Fitting a Minibinder to a DUF1987 Protein

How does a small protein complement a surface that mixes acidic and basic side chains, aromatic rings and a polar loop? That is the problem posed by this site on a DUF1987 domain-containing protein from Bacteroidota.

Target sequence: MDVLSIKGTSQYPEVLLNKKKGSLEFSGNSLPEDAKGFFEPIIDWINDYIQSPCEQTTISFRMIYYNTPSSKIIFQLLKKFEGIQKNEQSKVLVHWYYADDDIDMREAGGDYSENVKIPFKLIAYKE

Starting binder, 65 residues: MSFAERLRRERAIVEEAVRRYAPENREEFDRLYAEAVRSGDLGPLPRLYLKIVIAHHLRRKAAAQ

This is the structural model for those sequences.
Amino acid sequence: MDVLSIKGTSQYPEVLLNKKKGSLEFSGNSLPEDAKGFFEPIIDWINDYIQSPCEQTTISFRMIYYNTPSSKIIFQLLKKFEGIQKNEQSKVLVHWYYADDDIDMREAGGDYSENVKIPFKLIAYKE
Amino acid sequence: MSFAERLRRERAIVEEAVRRYAPENREEFDRLYAEAVRSGDLGPLPRLYLKIVIAHHLRRKAAAQ
């Protein structure tokens, strides 16, 4: 599957994954009651992508809020991309967007950045 | 789902992780939970949970050597 697109709601993030561009975009809220079930097709797409990744991979997060199970899944996804960067299969960059007054989201991006060996750009925006 | 319901679910998950894997973080959890109740902002709870998950992962990796 070259493109995976999931429409966002108040409970589920918008997800746009493009194999040919090497682009993954997550935005909005992630409050799934069954996070493993919701993310299963996303993880399947990623597992396929990392078999033959683009020379550059850009992962963008524009999250408003994500629940505790989602935070663990985000870490697990990032560890997969850390693997292809370490093996020099792809140059991976994370764009972590946060509202300029959202201290928790800024610090969350910092927390992930300190715990995976992938370059992060923490990008403030105004609401 | 209501804010109160979301708060109960998040509390249950994070408090259990503190109890099982990071009892030294109990004071931090109590402070963050009290702040979440007061402010209506759950954001700090997933951050504490992530710290616990990462620390536990690192301990398991070291023990497997």

All structures and effects described here are computed predictions, and real binding may differ. Each design makes substitutions in the best binder so far, called the incumbent, and only an improvement is carried forward.

Problem: We need a binder at least as good as the incumbent. Does glutamate 10 to aspartate clear that bar?

Solution: No, it is predicted to fall short. Glu10, in the binder's first helix, touches target Asn67 and hydrogen bonds to the backbone and side chain of target Thr68. Aspartate keeps the charge but yields no reliable placement, perhaps because it is one carbon too short.

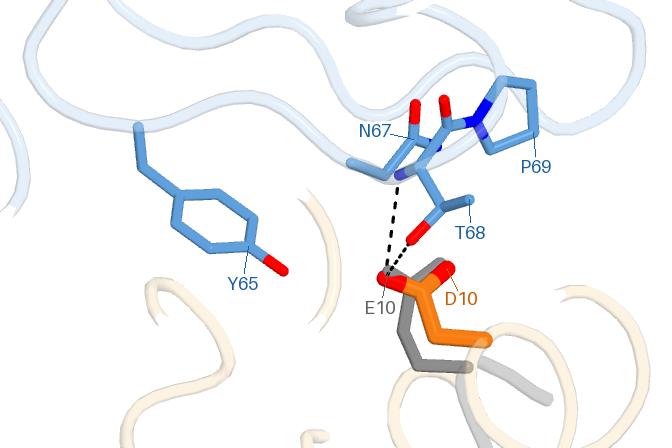
Glutamate 10 (gray) to aspartate (orange), with target Asn67, Thr68 and Pro69 in blue. Throughout, dashed lines are the polar contacts of just the one model drawn; a bond that most other predictions lack is treated as absent in the text.

Problem: How do valine 14 to leucine and leucine 50 to phenylalanine alter recognition of the target?

Solution: Predicted recognition worsens. Binder Val14 meets target Thr68, while Leu50, in the binder's third helix, rests against target Phe75 and Tyr112. Both replacements are larger and may crowd the interface, but the complex is uncertain and neither can be blamed alone.

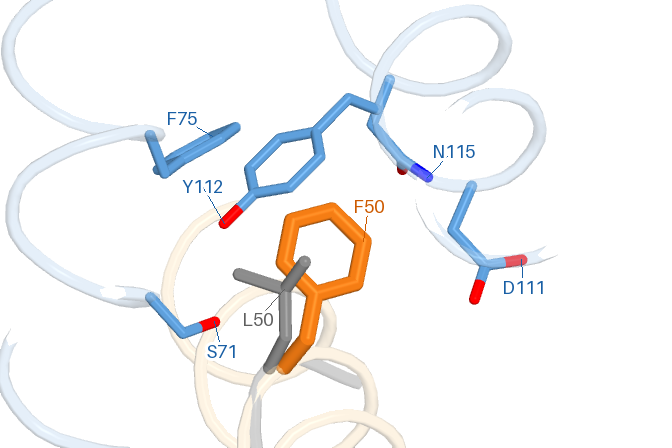
Leucine 50 to phenylalanine, with target Phe75 and Tyr112.

Problem: What is your verdict on leucine 42 to proline with leucine 45 to alanine: help, hindrance or neither?

Solution: A hindrance, by prediction. Early in the binder's third helix, Leu42 contacts target Tyr65 and Leu45 grazes target Thr68. The design has no dependable placement; losing hydrophobic bulk or constraining the backbone could be responsible.

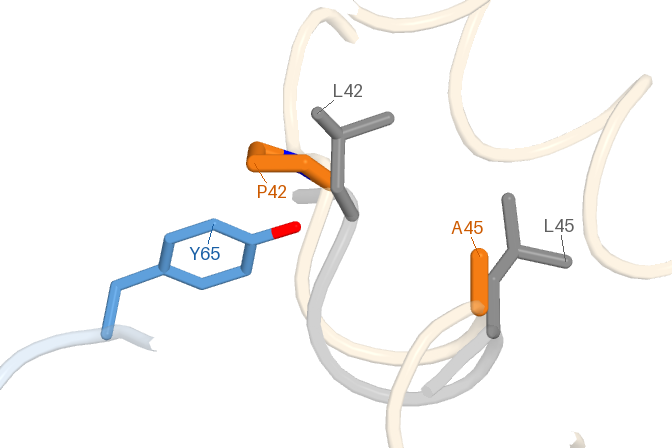
Leucine 42 to proline and leucine 45 to alanine, with target Tyr65.

Problem: Does glutamate 10 to tyrosine with aspartate 41 to lysine weaken binding?

Solution: Yes, predicted binding weakens greatly. Asp41, in a binder loop, lies near target Asp104, so reversing its charge could ease repulsion. Tyrosine, however, removes the carboxylate that bonds to target Thr68. That loss may dominate, though no clear complex emerges to show it.

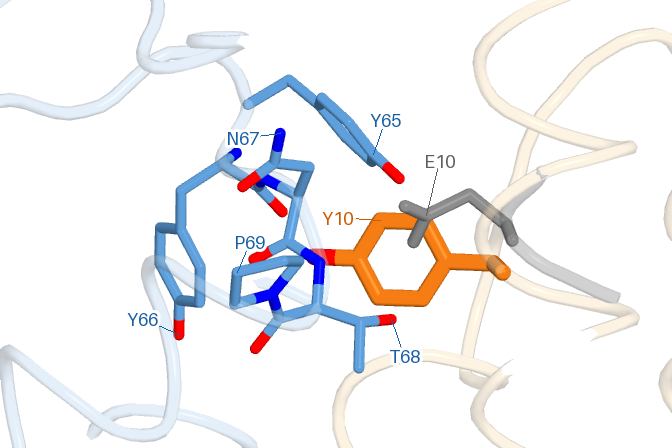
Glutamate 10 to tyrosine, overlaid on the earlier pose, with target Asn67 and Thr68.

Problem: How does arginine 47 to lysine compare with the incumbent in affinity?

Solution: Its expected affinity is lower. From the binder's third helix, Arg47 forms salt bridges with target Asp104, Glu107 and Asp111. Lysine leaves the docking uncertain, perhaps because its single amine cannot span this acidic patch as arginine's broad guanidinium group does.

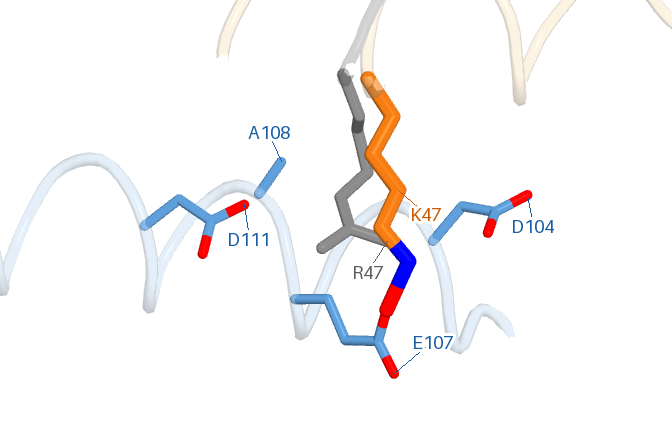
Arginine 47 to lysine, with target Asp104, Glu107 and Asp111.

Problem: Is binding preserved, improved or reduced following proline 46 to arginine?

Solution: Predicted binding improves. Pro46, in the binder's third helix, lies against target Tyr65, Asn67 and Thr68. Arginine contacts target Tyr66, Asn67 and Ser71 and donates a hydrogen bond to the Tyr66 backbone, which proline cannot do. Binder His57 also reaches target Lys79. These gains apparently outweigh contacts lost by binder Ile13, Leu42 and Pro44. This design becomes the incumbent.

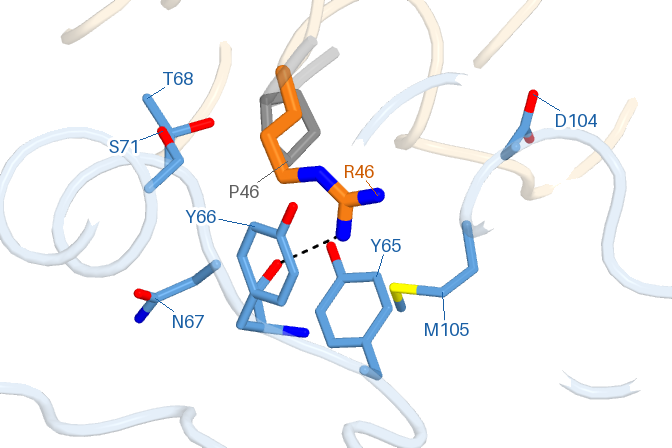
Proline 46 to arginine, with target Tyr65, Tyr66, Asn67 and Ser71.

Problem: Does glutamate 10 to histidine at least match the new incumbent?

Solution: No, it is predicted to fall far short. No convincing complex forms, and the largely neutral histidine ring probably cannot reproduce glutamate's hydrogen bonds to target Thr68.

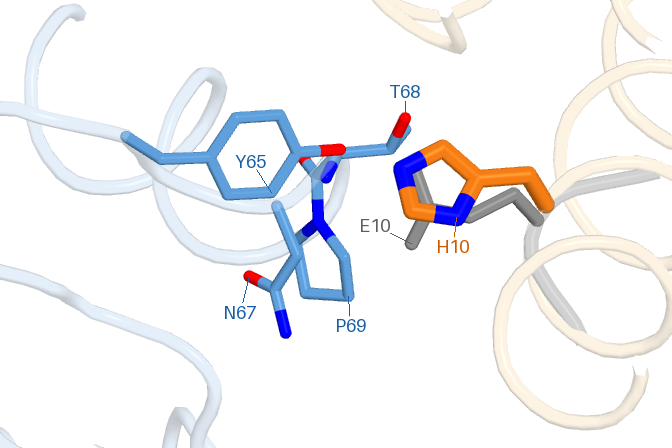
Glutamate 10 to histidine, overlaid on the earlier pose, with target Asn67 and Thr68.

Problem: How do isoleucine 54 to valine and lysine 61 to glutamate alter recognition?

Solution: Modelled recognition improves. Both sit late in the binder's third helix. Valine keeps isoleucine's contacts with target Phe75 and Asn115, while glutamate turns a like-charge encounter with target Lys79 into a salt bridge. The charge reversal is a plausible cause, but it is not tested alone. Both substitutions join the incumbent.

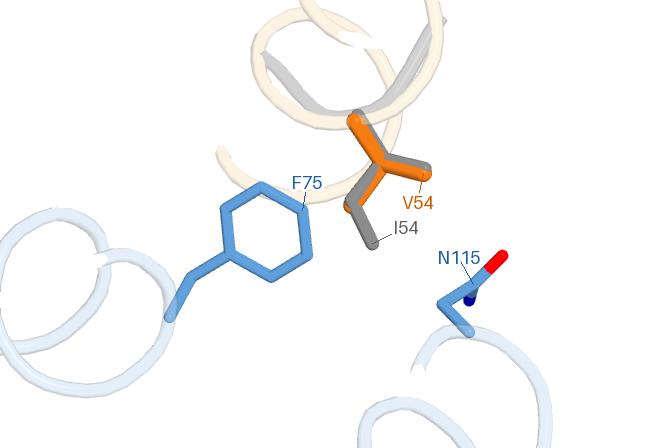
Isoleucine 54 to valine, with target Phe75 and Asn115.

Problem: Is arginine 46 to proline a help, a hindrance or neither?

Solution: A predicted hindrance. Proline recovers its original contacts, and binder Ile13, Val14 and Leu42 regain packing, but the hydrogen bond to the backbone of target Tyr66 disappears. Arginine's interactions again seem worth more, and it stays.

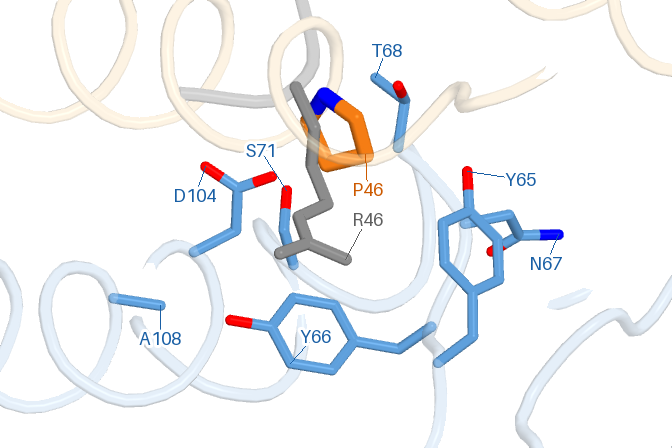
Arginine 46 to proline, with target Tyr65, Tyr66 and Thr68.

Problem: Does tyrosine 49 to alanine weaken binding?

Solution: Yes, it is expected to. Tyr49, midway along the binder's third helix, covers target Thr68 and Lys72; alanine reaches only Thr68. Other contacts also vanish, including binder Glu61's salt bridge, suggesting that the ring helps seat the whole helix.

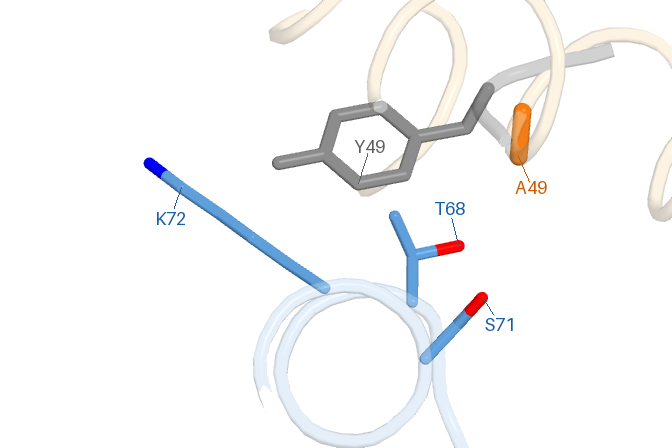
Tyrosine 49 to alanine, with target Thr68 and Lys72.

Problem: How does histidine 57 to glutamate compare with the incumbent in affinity?

Solution: The two are predicted to match closely. Binder His57 touches target Phe75 and Lys79. Glutamate keeps only Phe75 and makes no salt bridge to the lysine, so the contacts do not readily explain the tie. The incumbent keeps histidine.

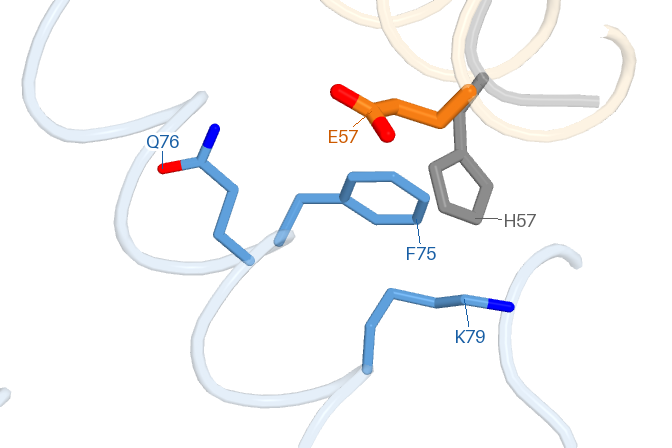
Histidine 57 to glutamate, with target Phe75 and Lys79.

Problem: Is binding preserved, improved or reduced following glutamate 10 to tyrosine alone?

Solution: Computed binding is sharply reduced, with no credible docking. Tyrosine is therefore damaging even without a substitution at binder position 41. Its bulky ring presumably fits poorly where glutamate bonds to target Thr68.

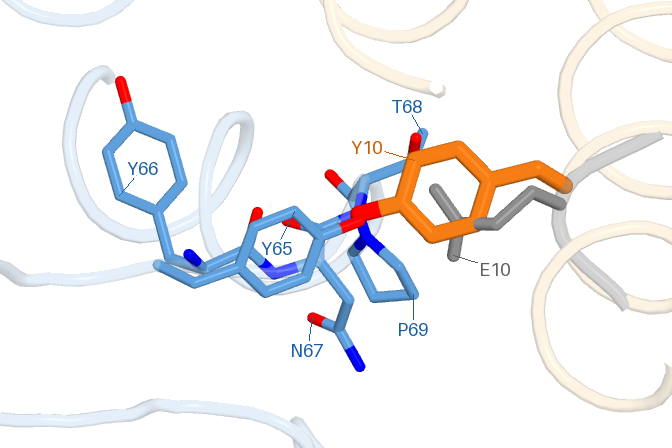
Glutamate 10 to tyrosine, overlaid on the earlier pose, with target Thr68 and Pro69.

Problem: Does leucine 50 to tryptophan clear the bar set by the incumbent?

Solution: No, the prediction puts it far below. Leucine nestles against target Phe75 and Tyr112, whereas the tryptophan design finds no settled position. Aromatic neighbours do not guarantee room for another ring, and this space is probably too small.

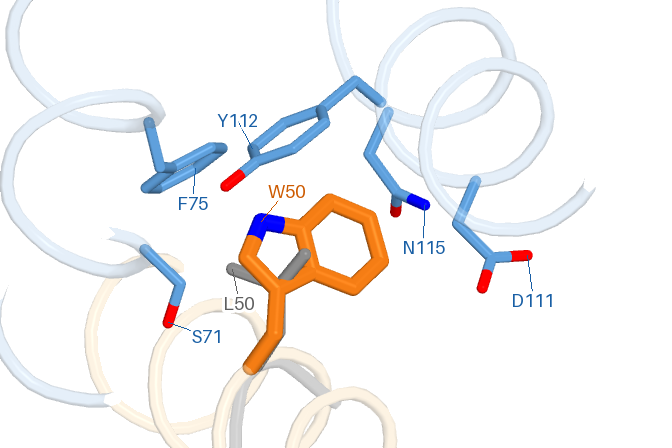
Leucine 50 to tryptophan, with target Phe75 and Tyr112.

Problem: How do arginine 6 to lysine and tyrosine 49 to proline alter recognition?

Solution: Predicted recognition worsens severely, leaving the complex ill defined. Binder Arg6 only brushes target Leu31 and Tyr65. Proline removes the ring lying against target Thr68 and Lys72 and may kink the helix, making it the likelier, though unproven, cause.

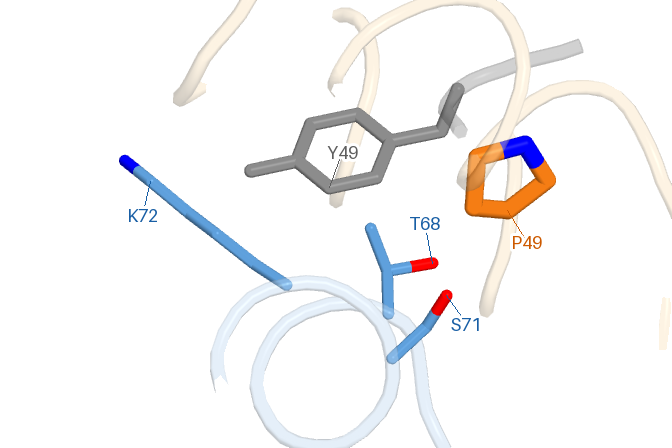
Tyrosine 49 to proline, with target Thr68 and Lys72.

Problem: What is your verdict on arginine 47 to tyrosine: help, hindrance or neither?

Solution: A major hindrance, as modelled. In this incumbent, Arg47 pairs with target Glu107 and Asp111. Neutral tyrosine cannot form those salt bridges, which may be why the binder cannot be placed reliably.

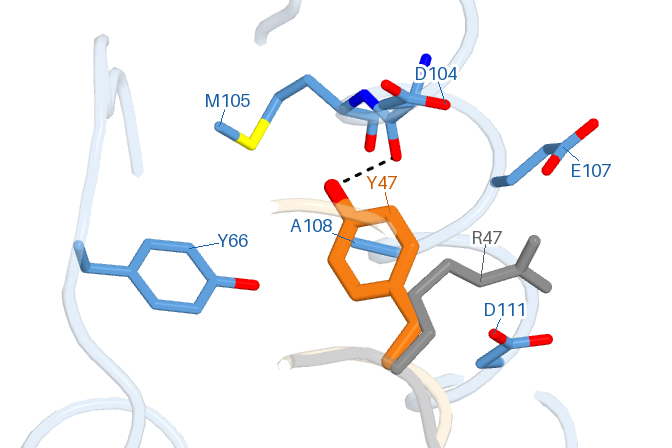
Arginine 47 to tyrosine, with target Glu107 and Asp111.

Problem: Does isoleucine 13 to valine with arginine 47 to leucine weaken binding?

Solution: Yes, predicted binding drops steeply, and the arrangement is uncertain. Valine shortens the side chain touching target Pro69, while leucine offers only hydrocarbon to target Glu107 and Asp111. The lost arginine is the natural suspect, although valine may contribute.

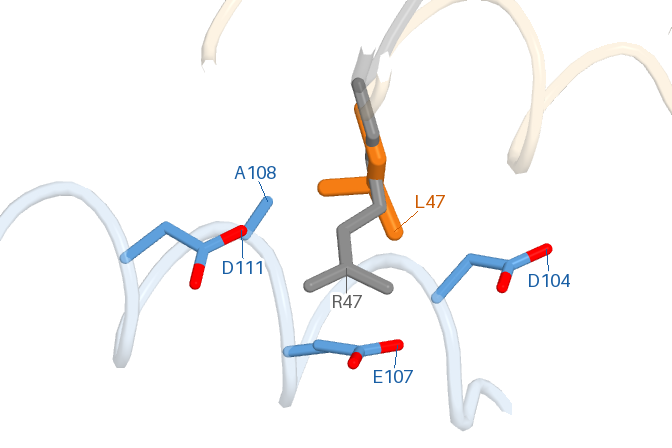
Arginine 47 to leucine, with target Glu107 and Asp111.

Problem: How does glutamate 10 to glutamine with arginine 47 to lysine compare with the incumbent?

Solution: Its expected affinity is far lower. The binder shifts, and neither new residue holds a consistent contact, so the bonds to target Thr68, Glu107 and Asp111 are gone. Together, these conservative substitutions seem to release two anchors.

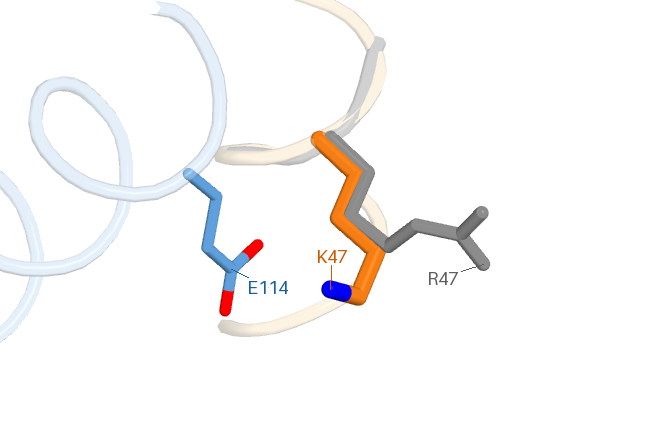
Arginine 47 to lysine, with the earlier binder overlaid on this design's pose beside target Glu114.

Problem: Is binding preserved, improved or reduced following arginine 46 to glutamate?

Solution: Predicted binding is greatly reduced, and no trustworthy complex appears. Glutamate cannot donate arginine's hydrogen bond to target Tyr66. Proline cannot either, yet costs less, so repulsion from nearby target Asp104 may add to the penalty.

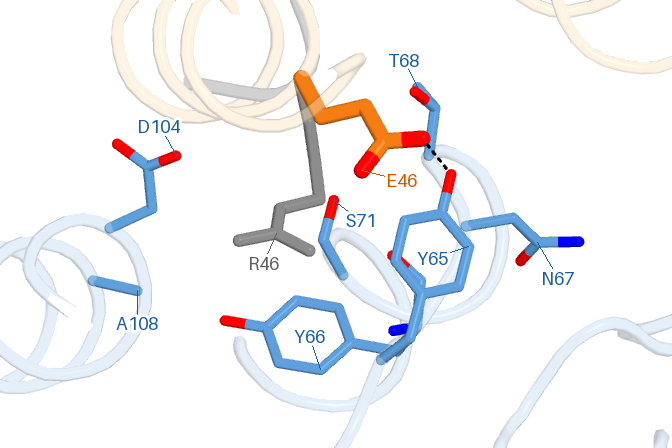
Arginine 46 to glutamate, with target Tyr66, Ser71 and Asp104.

Problem: Is glycine 43 to arginine at least as good as the incumbent?

Solution: Yes, it is predicted to surpass it by far. Gly43, near the start of the binder's third helix, scarcely reaches target Asp104. Arginine forms a salt bridge with that aspartate and lies against target Tyr65, apparently filling unused space with a complementary charge. Binder Arg6 also gains a hydrogen bond to that tyrosine, while binder Arg9 loses its salt bridge with target Glu33. The substitution is kept.

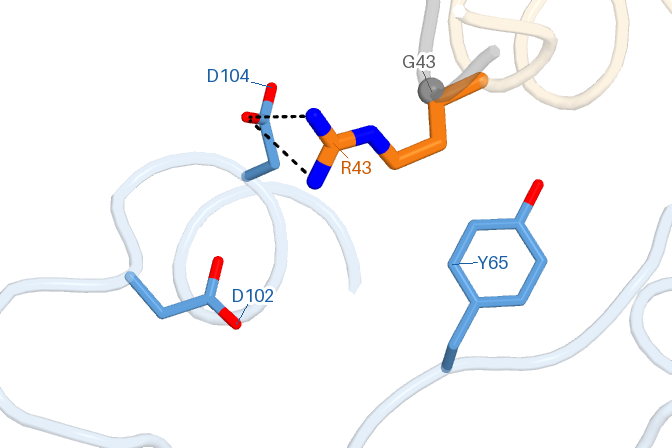
Glycine 43 to arginine, with target Tyr65, Asp102 and Asp104.

The best design carries Arg43, Arg46, Val54 and Glu61. Its interface is modelled with confidence, and it is predicted to bind far better than the starting binder.

Final sequence: MSFAERLRRERAIVEEAVRRYAPENREEFDRLYAEAVRSGDLRPLRRLYLKIVVAHHLRREAAAQ

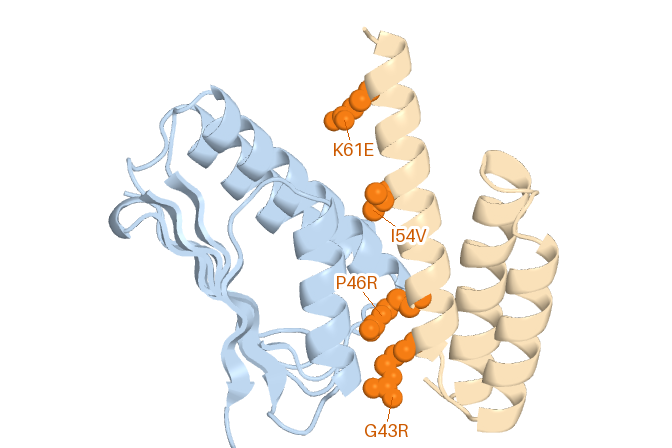
The final complex, with the target pale blue, the binder pale orange and the substituted side chains as orange spheres.

What, then, does this target want? The predictions favor glutamate at binder position 10, bonding to target Thr68, and arginines at 43, 46 and 47, serving target Asp104, the Tyr66 backbone, and Glu107 with Asp111, respectively. They favor tyrosine at binder position 49, against target Thr68 and Lys72, and moderately sized aliphatic residues at 50 and 54, around target Phe75. Glutamate at 61 appears to suit target Lys79, though its benefit is seen only alongside binder Val54, and position 57 accepts histidine or glutamate.

The predictions argue against replacing binder Glu10 or Arg47, even with residues of the same charge, and against an acid at 46, removal of the ring at 49 or a bulky aromatic at 50.